Designing an antibody against a bacterial Hpt domain

The target is an Hpt (histidine phosphotransfer) domain-containing protein from a Pseudobdellovibrionaceae bacterium, and the sequence used may be just one domain of it. Its binding site is a mostly helical surface that mixes leucines with polar and charged side chains. The binder is an antibody Fv, made of heavy and light variable domains.

Target sequence: MSGIDIPEEMKAKYIERRKQDYVACLDALNKNDFETFLRIGHQLKGNAASFGYDDLGLIAAELENAARAQNLSQIKSLLSKFENFLKNK

Starting design: VH: QVQLQQSGAELMKPGASVKISCKATGYTSTVYFAEWVKQRPGHGLEWIGEIYTHTGFTHYNEKFKGKATFTADKSSNTAYMQLSSLTSEDSAVYYCARLFDDDDDSQYYWGQGTSVTVSS VL: DIKMTQSPSSMYASLGERVTITCKASQDINQSLNWFQQKPGKSPKTLIYRTSNLADGVPSRFSGSGSGQDYSLTISSLEYEDMGIYYCLQDFQYVPTFGSGTKLEIK

Folding the sequences together gives this model.
């Protein structure tokens, strides 16, 4: 099933999971846990486009790169962008 | 234009508490990290900590734990820092700042500062 | 904590002169380095973010460069309004730390 064909119920479930990922990212920030940012960035980079969320895919790719570099300020900026993405869904 | 407007100067006695406000205007997003910075004459700049306005998540420089407490009011787009048990060491100018992330830019915007003077 | 060693602590320069200010981090900060200008009685103003990106409204005579542990701010041709104190900040990791500042005066 392509992103064009995905039912709205499935897109809604996808978004709810991403809100959980966002909460996990905030917890990881408090713990300096760059592995969590790396994992979530990698996963969402791989799947966001399939649900029609290319913008989330770009955020996720940048988050993966920032996590590899342990770039805290970039991660904080990307978390704000991630929240703004979710707020509009 | 984006602005951070801080509350006015405070003249305080030792042992008192003071609460400084930082209101964000001109931003498209109300979700951000509000940063707090201390500047004493001749001592440069020190990061106190931050609050994430969406969730109330805080991160403190260990040096300021117990001295500073952050809160935020999302409805008024205002962040607050309370300083407790004031001493002369707390006499300083206090700034709030935030990262502006409208694009890929991650530049800081600063409030005008709040002078706190602690004297007997 | 990452220590930021900023130099010089103060300097005099002439109008039109090229000025360079440096910050050295105690570890690699992967270009997470910001520069601020603070004029007397004013709040800091962002000049450069992420090493080399010019902040909005900052004149093109300002530029930043560096990588790893070594970073610099350059004013290509000093103007009178450039007097003030310059600070670097690393925001690569907690706790964000500032350089001690460089006071720039025009003779």
């Amino acid at each position: 099933m392509s992103g064009i064909d995905i039912p709205e119920e499935m897109k809604a479930k996808y978004i709810e999971r991403r809100k959980q990922d966002y909460v996990a990212c905030l917890d990881a920030l408090n713990k300096n846990d760059f592995e969590t940012f790396l994992r979530i960035g990698h996963q969402l980079k791989g799947n966001a486009a399939s649900f029609g969320y290319d913008d989330l895919g770009l955020i996720a790719a940048e988050l993966e790169n920032a996590a590899r570099a342990q770039n805290l300020s970039q991660i904080k900026s990307l978390l704000s962008k991630f929240e703004n993405f979710l707020k509009n869904k | 234009q984006v602005q951070l407007q801080q509350s006015g100067a405070e003249l305080m006695k030792p042992g008192a508490s003071v609460k400084i406000s930082c209101k964000a205007t001109g931003y498209t997003s109300t979700v951000y990290f509000a940063e707090w910075v201390k500047q004493r004459p001749g001592h440069g700049l020190e990061w106190i900590g931050e609050i994430y306005t969406h969730t109330g998540f805080t991160h403190y420089n260990e040096k300021f734990k117990g001295k500073a407490t952050f809160t935020a009011d999302k409805s008024s787009n205002t962040a607050y820092m309370q300083l407790s048990s004031l001493t002369s060491e707390d006499s300083a100018v206090y700034y709030c700042a935030r990262l502006f992330d409208d694009d890929d830019d991650s530049q800081y915007y600063w409030g005008q500062g709040t002078s706190v003077t602690v004297s007997s | 904590d990452i220590k930021m060693t900023q130099s010089p602590s103060s300097m005099y320069a002439s109008l039109g002169e090229r000025v360079t200010i440096t910050c050295k981090a105690s570890q690699d900060i992967n270009q997470s380095l910001n520069w601020f200008q603070q004029k007397p009685g004013k709040s800091p103003k962002t000049l450069i973010y992420r090493t080399s990106n010019l902040a909005d409204g900052v004149p093109s005579r300002f530029s930043g460069s560096g990588s790893g542990q070594d970073y610099s701010l350059t004013i290509s041709s000093l103007e009178y309004e450039d007097m003030g104190i310059y600070y670097c900040l690393q925001d690569f990791q907690y706790v964000p730390t500032f350089g001690s500042g460089t006071k720039l005066e025009i003779k």

All structures and outcomes here come from computation, and none has been measured in the laboratory. Numbering runs sequentially along each chain, without an antibody scheme. Binder residues are always marked heavy or light, and unmarked residues belong to the target. Each candidate is built on and compared with the baseline, the best design so far, and its substitutions are kept only if it improves on that baseline.

What does heavy D103E do to the starting design? It is predicted to weaken binding. Heavy Asp103, in CDR-H3, only grazes Lys81, and glutamate keeps its charge while adding one carbon. The candidate cannot be placed reliably on the target, and so faint an original contact does not explain why.

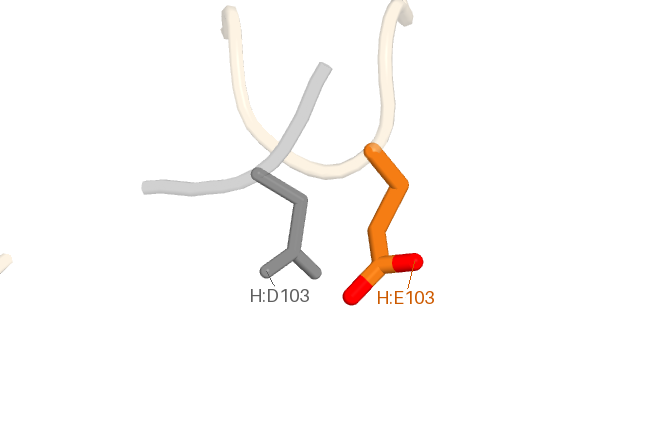
Heavy D103E has no target residue near enough to draw; in these close-ups the old side chain is gray, the new one orange and target residues blue. Dashes in these pictures mark polar contacts in a single prediction; the discussion ignores those that don't recur across predictions.

How does heavy Y32R/T55I/S106N fare? Predicted binding is weaker. In the baseline, heavy Thr55 rests against Leu26, while heavy Tyr32 and heavy Ser106 brush Ser80 and Ser77, respectively. The candidate has no dependable bound structure, so the added charge, the bulkier branch and the new amide cannot be judged separately.

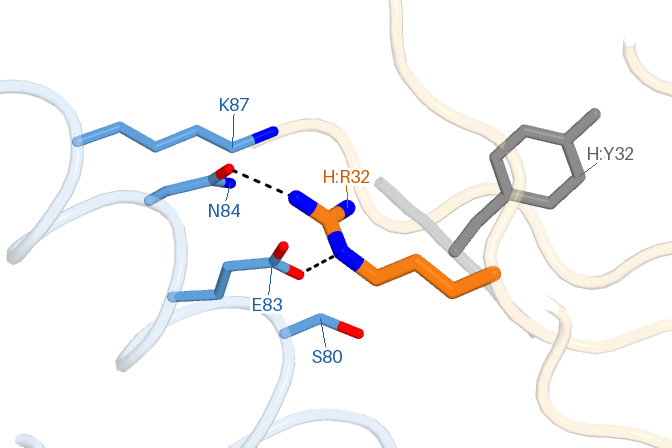
Heavy Y32R is shown with target Ser80, Glu83, Asn84 and Lys87.

What happens with light Y94R? The result is a predicted loss. Light Tyr94, in CDR-L3, lies against Leu72. Arginine replaces its flat ring with a flexible, charged chain, which probably suits a leucine poorly, although the new arrangement is too uncertain to inspect.

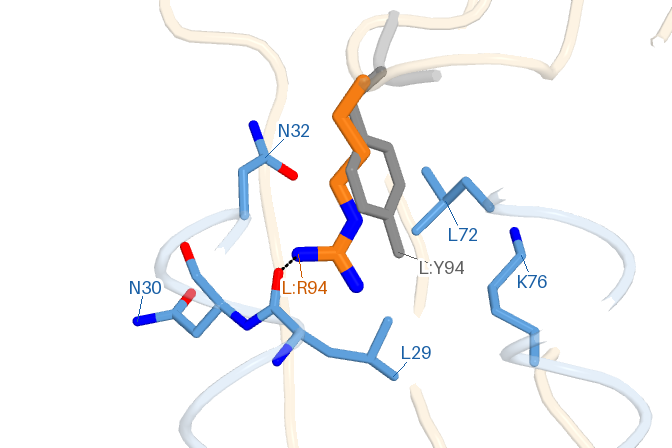
Light Y94R is shown with target Leu29, Asn30, Asn32, Leu72 and Lys76.

What about the neighboring substitution, light Q93S? It is predicted to diminish binding. Light Gln93 has only a glancing contact with Leu72, and the shorter serine leaves the complex poorly defined. The contacts offer no clear reason.

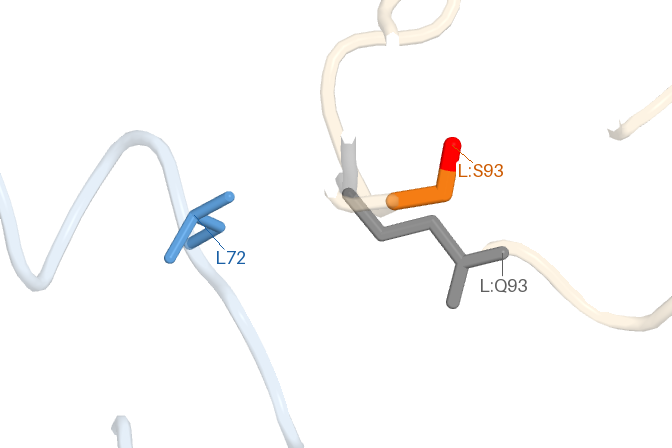
Light Q93S is shown with target Leu72.

How does light Y94I compare with the baseline? Predicted binding is weaker, and no trustworthy complex emerges. Isoleucine is hydrophobic and might seem a natural partner for Leu72. Together with the arginine result, this suggests that the position needs something more specific to tyrosine, such as its shape or its hydroxyl.

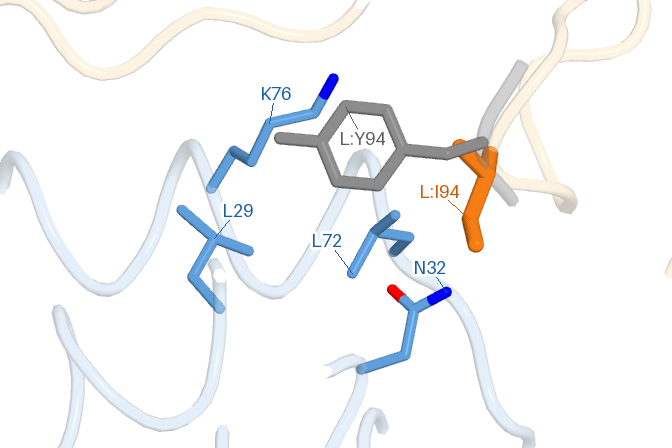
Light Y94I is shown with target Leu29, Asn32, Leu72 and Lys76.

What comes of heavy F33M/D103E with light N30R/R50K? The combination gives a predicted loss, with no settled binding position. It removes the ring of heavy Phe33, which sits against Leu29 and Lys76. It also alters the marginal contacts of light Asn30 with Ala69 and of light Arg50 with Asn71 and Gln74. Since heavy D103E is unfavorable alone, the other substitutions need not be responsible.

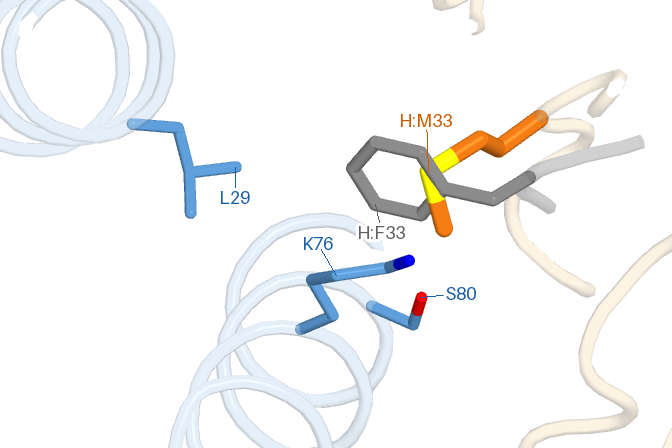
Heavy F33M is shown with target Leu29, Lys76 and Ser80.

What is the effect of heavy T30N/F33E/L99M? It is predicted to weaken binding. Heavy Thr30 skims Lys87, and heavy Leu99 skims Ser73 and Lys76, so heavy Phe33 has the most contact to lose. Glutamate could in principle pair with Lys76, but it cannot offer Leu29 the same nonpolar surface. That explanation is tentative, because the substitutions come together and the resulting structure is unreliable.

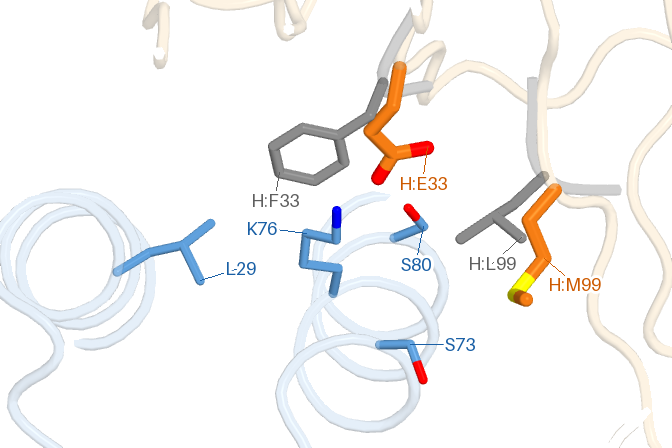
Heavy F33E/L99M is shown with target Leu29, Ser73, Lys76 and Ser80.

Where does heavy H59I/D101F/D104S leave the design? Predicted binding is about the same, so the baseline stays. Heavy Ile59 settles against Leu29 and Asn30, and heavy Phe101 against Lys76 and Ser77, where the old side chains made only slight contact. Heavy Ser104 gives up the aspartate's salt bridge to Lys81 but also escapes its closeness to the like-charged Glu62. Elsewhere, contacts form with Leu26 and Asn32, while others with Tyr22, Glu83 and Asn84 disappear. The gains and losses may simply cancel.

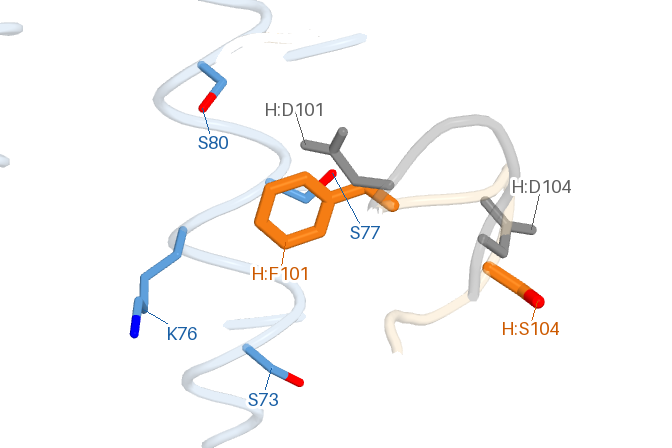
Heavy D101F/D104S is shown with target Ser73, Lys76, Ser77 and Ser80, with the old binder laid onto the new pose.

How does heavy F57W/D104E with light N30L turn out? Predicted binding is weaker. Heavy Phe57 lies against Leu29 and Asn30, where tryptophan may be too bulky. Heavy Glu104 retains a negative charge at a position near both Lys81 and Glu62, and light Leu30 removes a polar side chain near Ala69. Without a credible model of the complex, no single cause can be assigned.

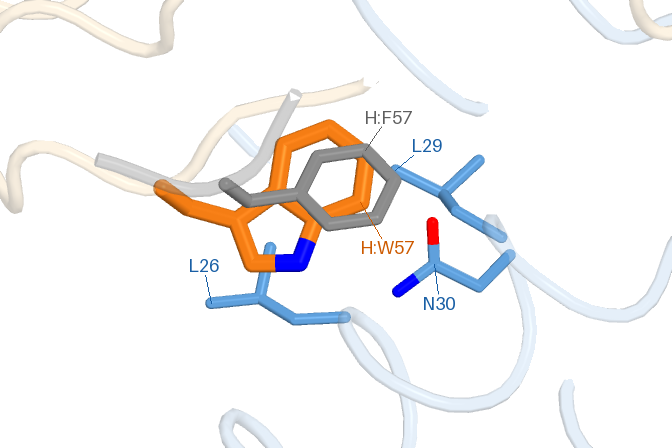
Heavy F57W is shown with target Leu26, Leu29 and Asn30.

What follows from heavy E50P/T58W/S106N with light S32D? This is a predicted loss, and the binder's placement is uncertain. Proline cannot make the salt bridge from heavy Glu50 to Lys76, and it may also distort the backbone. That is a plausible cause, since heavy Thr58, heavy Ser106 and light Ser32 only brush Asn30, Ser77 and Asn71, respectively, but it is not tested alone.

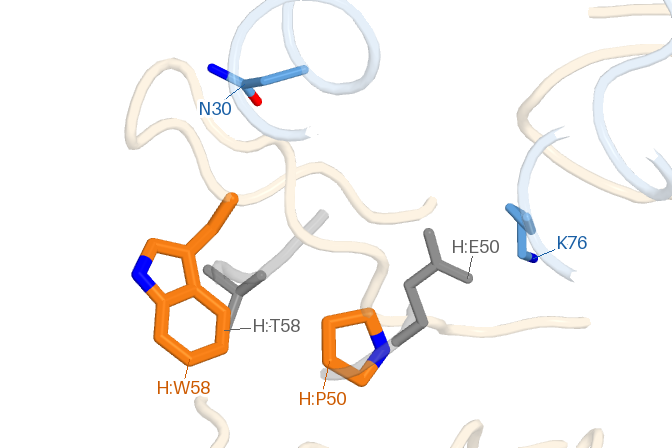
Heavy E50P/T58W is shown with target Asn30 and Lys76, with the variant laid onto the earlier design's pose.

What does heavy T55A/S106Y with light N30Q do? It is predicted to strengthen binding greatly, and it becomes the baseline. Where serine only grazed Ser77, heavy Tyr106 lies against Ser73 and Ser77 and hydrogen-bonds to the Ser73 backbone. Light Gln30, one carbon longer than asparagine, reaches the Ala69 backbone with a hydrogen bond. Heavy Ala55 largely lets go of Leu26, which heavy Phe57 now contacts.

Light Arg50 and light Gln93 also gain hydrogen bonds to the backbones of Ser73 and Gln70, respectively, while heavy Ser29 loses its bond to Asn84 and heavy Tyr52 its packing with Tyr22. Better anchoring from Ala69 to Ser77 probably drives the gain, though the credit belongs to the set.

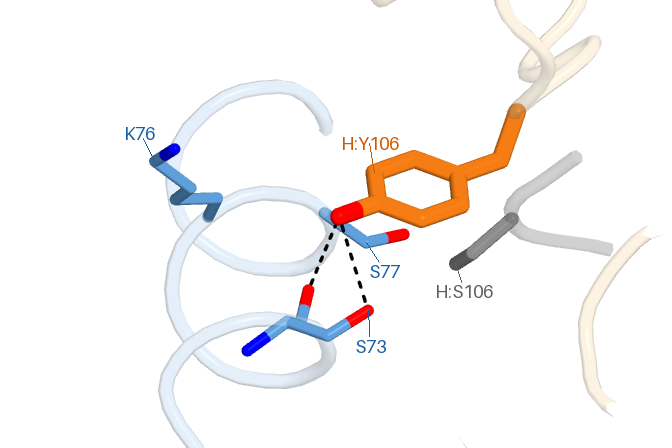
Heavy S106Y is shown with target Ser73, Lys76 and Ser77.

How does this baseline respond to heavy E35D? The substitution is predicted to diminish binding. Heavy Glu35 forms a salt bridge with Lys76, whereas aspartate holds no lasting contact with the target, apparently because it is too short. The bond from light Gln93 to the Gln70 backbone goes too. Keeping a charge does not guarantee keeping its partner.

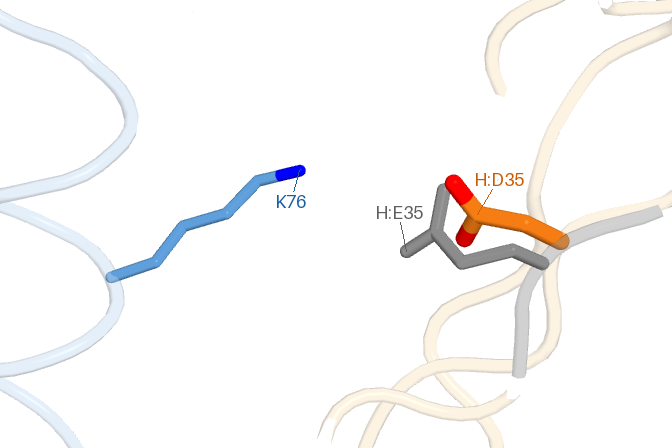
Heavy E35D is shown with target Lys76.

What happens with heavy D101I? It brings a large predicted gain and is carried forward. Heavy Asp101 only skims Ser80, but isoleucine nestles against Lys76, Ser77 and Ser80. Small serines and the hydrocarbon stem of a lysine can evidently accommodate a nonpolar side chain. Phenylalanine also made contact here, though its accompanying substitutions obscure its own effect.

The interface shifts as well. Heavy Phe57 moves from Leu26 to Leu29, heavy His59 engages Asn30, and heavy Tyr52 loses its hydrogen bond to Tyr22. Even the salt bridge from heavy Glu35 to Lys76 disappears, so it seems dispensable in this arrangement.

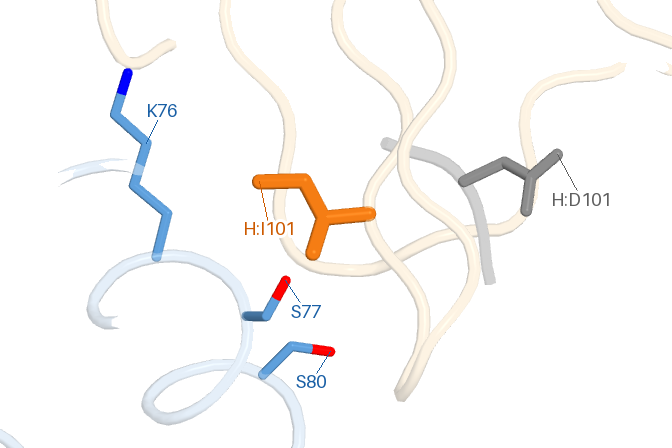
Heavy D101I is shown with target Lys76, Ser77 and Ser80, with the old binder laid onto the new pose.

What is the effect of light F92V? Predicted binding is essentially unchanged, and the substitution is not adopted here. Valine loses the ring's contact with Gln70 but keeps the contact with Asn71 and the backbone-to-backbone hydrogen bond with Leu72, which needs no particular side chain. Light Gln30 picks up contacts with Asn71 and the Ala69 backbone, perhaps offsetting the loss of the bond from light Gln93 to Gln70.

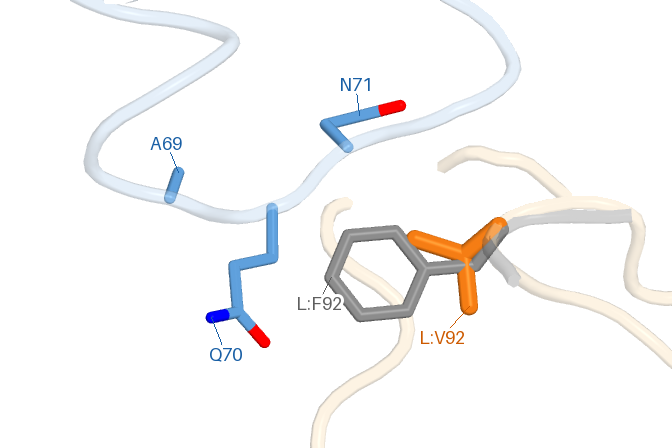
Light F92V is shown with target Ala69, Gln70 and Asn71.

How does heavy T30E with light R50T/Y94F fare? Predicted binding is much weaker. Heavy Thr30 had no stable target contact, and glutamate there presses a negative charge against Glu83. Light Thr50 loses the arginine's hydrogen bonds to Ser77 and the Ser73 backbone. Light Phe94 keeps an aromatic ring yet scarcely reaches Leu72. Heavy Asp102 and heavy Asp104 also lose their links to Asn84 and Lys81, respectively. Any of the substitutions could contribute, and their shares are unknown.

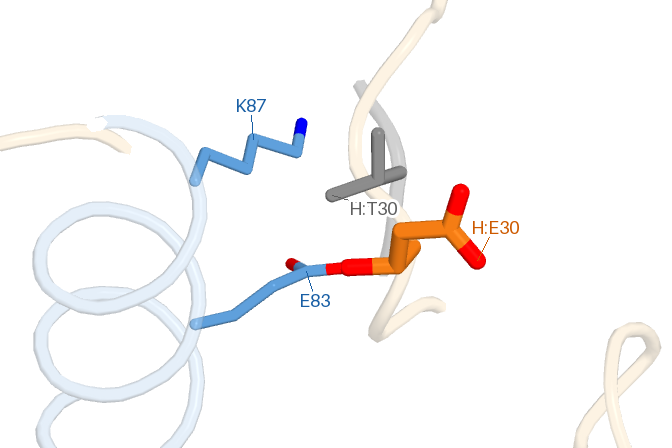
Heavy T30E is shown with target Glu83 and Lys87.

What comes of heavy F57I/T58I with light F92V/P96L? The set is predicted to boost binding and becomes the baseline. Heavy Ile57 contacts Leu26 as well as Leu29 and Asn30, suggesting that a branched aliphatic side chain fits the paired leucines well. Heavy Ile58 still only brushes Asn30, and light Leu96, like the proline, makes no persistent target contact, so any effect of theirs may be indirect.

Light Val92 and its neighbors behave as they did when that substitution was made alone, without benefit. The gain therefore probably depends on the other changes, and it comes despite losing the links from heavy Asp102 to Asn84 and heavy Asp104 to Lys81.

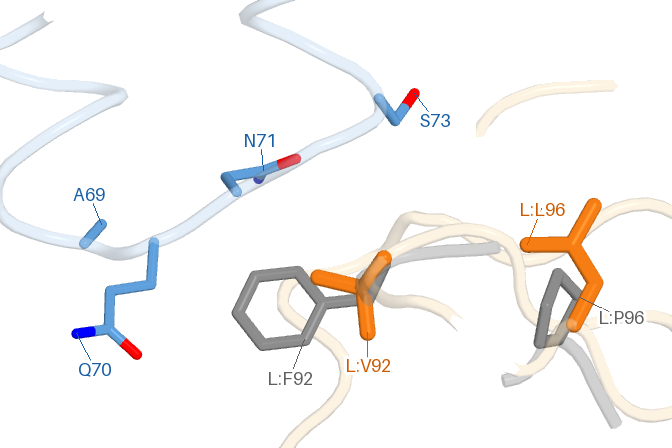
Light F92V/P96L is shown with target Ala69, Gln70, Asn71 and Ser73.

What does heavy F33L/E50D/Y52V with light S32H do? The outcome is a large predicted loss, with no dependable bound structure. The candidate removes the ring of heavy Phe33 from Leu29 and Lys76, removes that of heavy Tyr52 from Leu26, and shortens heavy Glu50, the salt-bridge partner of Lys76. It also enlarges light Ser32, which grazes Asn71 and Ser73. Shrinking several central side chains together is a likely cause, but none is isolated.

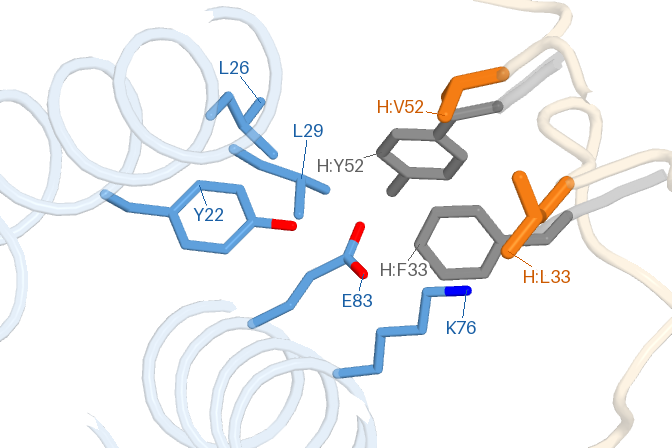
Heavy F33L/Y52V is shown with target Tyr22, Leu26, Leu29, Lys76 and Glu83, with the variant laid onto the earlier design's pose.

The best design overall carries heavy T55A/F57I/T58I/D101I/S106Y and light N30Q/F92V/P96L. Its predicted binding is much stronger than that of the starting design, and its interface is modelled with confidence.

Final design: VH: QVQLQQSGAELMKPGASVKISCKATGYTSTVYFAEWVKQRPGHGLEWIGEIYTHAGIIHYNEKFKGKATFTADKSSNTAYMQLSSLTSEDSAVYYCARLFIDDDDYQYYWGQGTSVTVSS VL: DIKMTQSPSSMYASLGERVTITCKASQDIQQSLNWFQQKPGKSPKTLIYRTSNLADGVPSRFSGSGSGQDYSLTISSLEYEDMGIYYCLQDVQYVLTFGSGTKLEIK

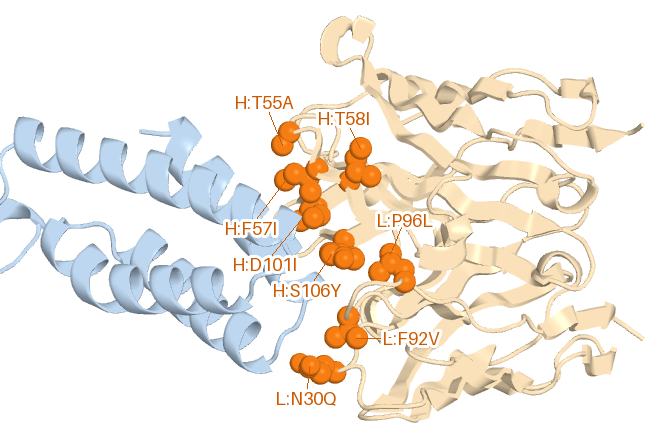
The whole final complex is shown with the target pale blue, the binder pale orange and the side chains that differ from the start as orange spheres.

Against this target, the predictions favor nonpolar cover for Leu26, Leu29 and the stem of Lys76, supplied by heavy Phe33, Tyr52, Ile57 and Ile101. Isoleucine in place of aspartate at heavy 101 is the one gain traced to a single substitution. The charge of Lys76 is met by heavy Glu50, and at the edges heavy His59 hydrogen-bonds to the Leu29 backbone and heavy Tyr32 to Glu83.

From Ala69 to Ser77, the predictions favor hydrogen-bonding side chains with enough reach: light Gln30 for Ala69 and Asn71, light Arg50 for Ser73 and Ser77, and heavy Tyr106 for Ser73. Leu72 is best served by tyrosine at light 94 and by the backbone of light 92, where valine or phenylalanine will do.

The predictions argue against replacing light Tyr94 and against the seemingly mild heavy E35D, heavy D103E and light Q93S, at least in the designs where they were tried. Less firmly, because the evidence comes from combined substitutions, they discourage an acid beside Glu83, a short side chain at light 50, and any replacement of heavy Phe33 or heavy Glu50.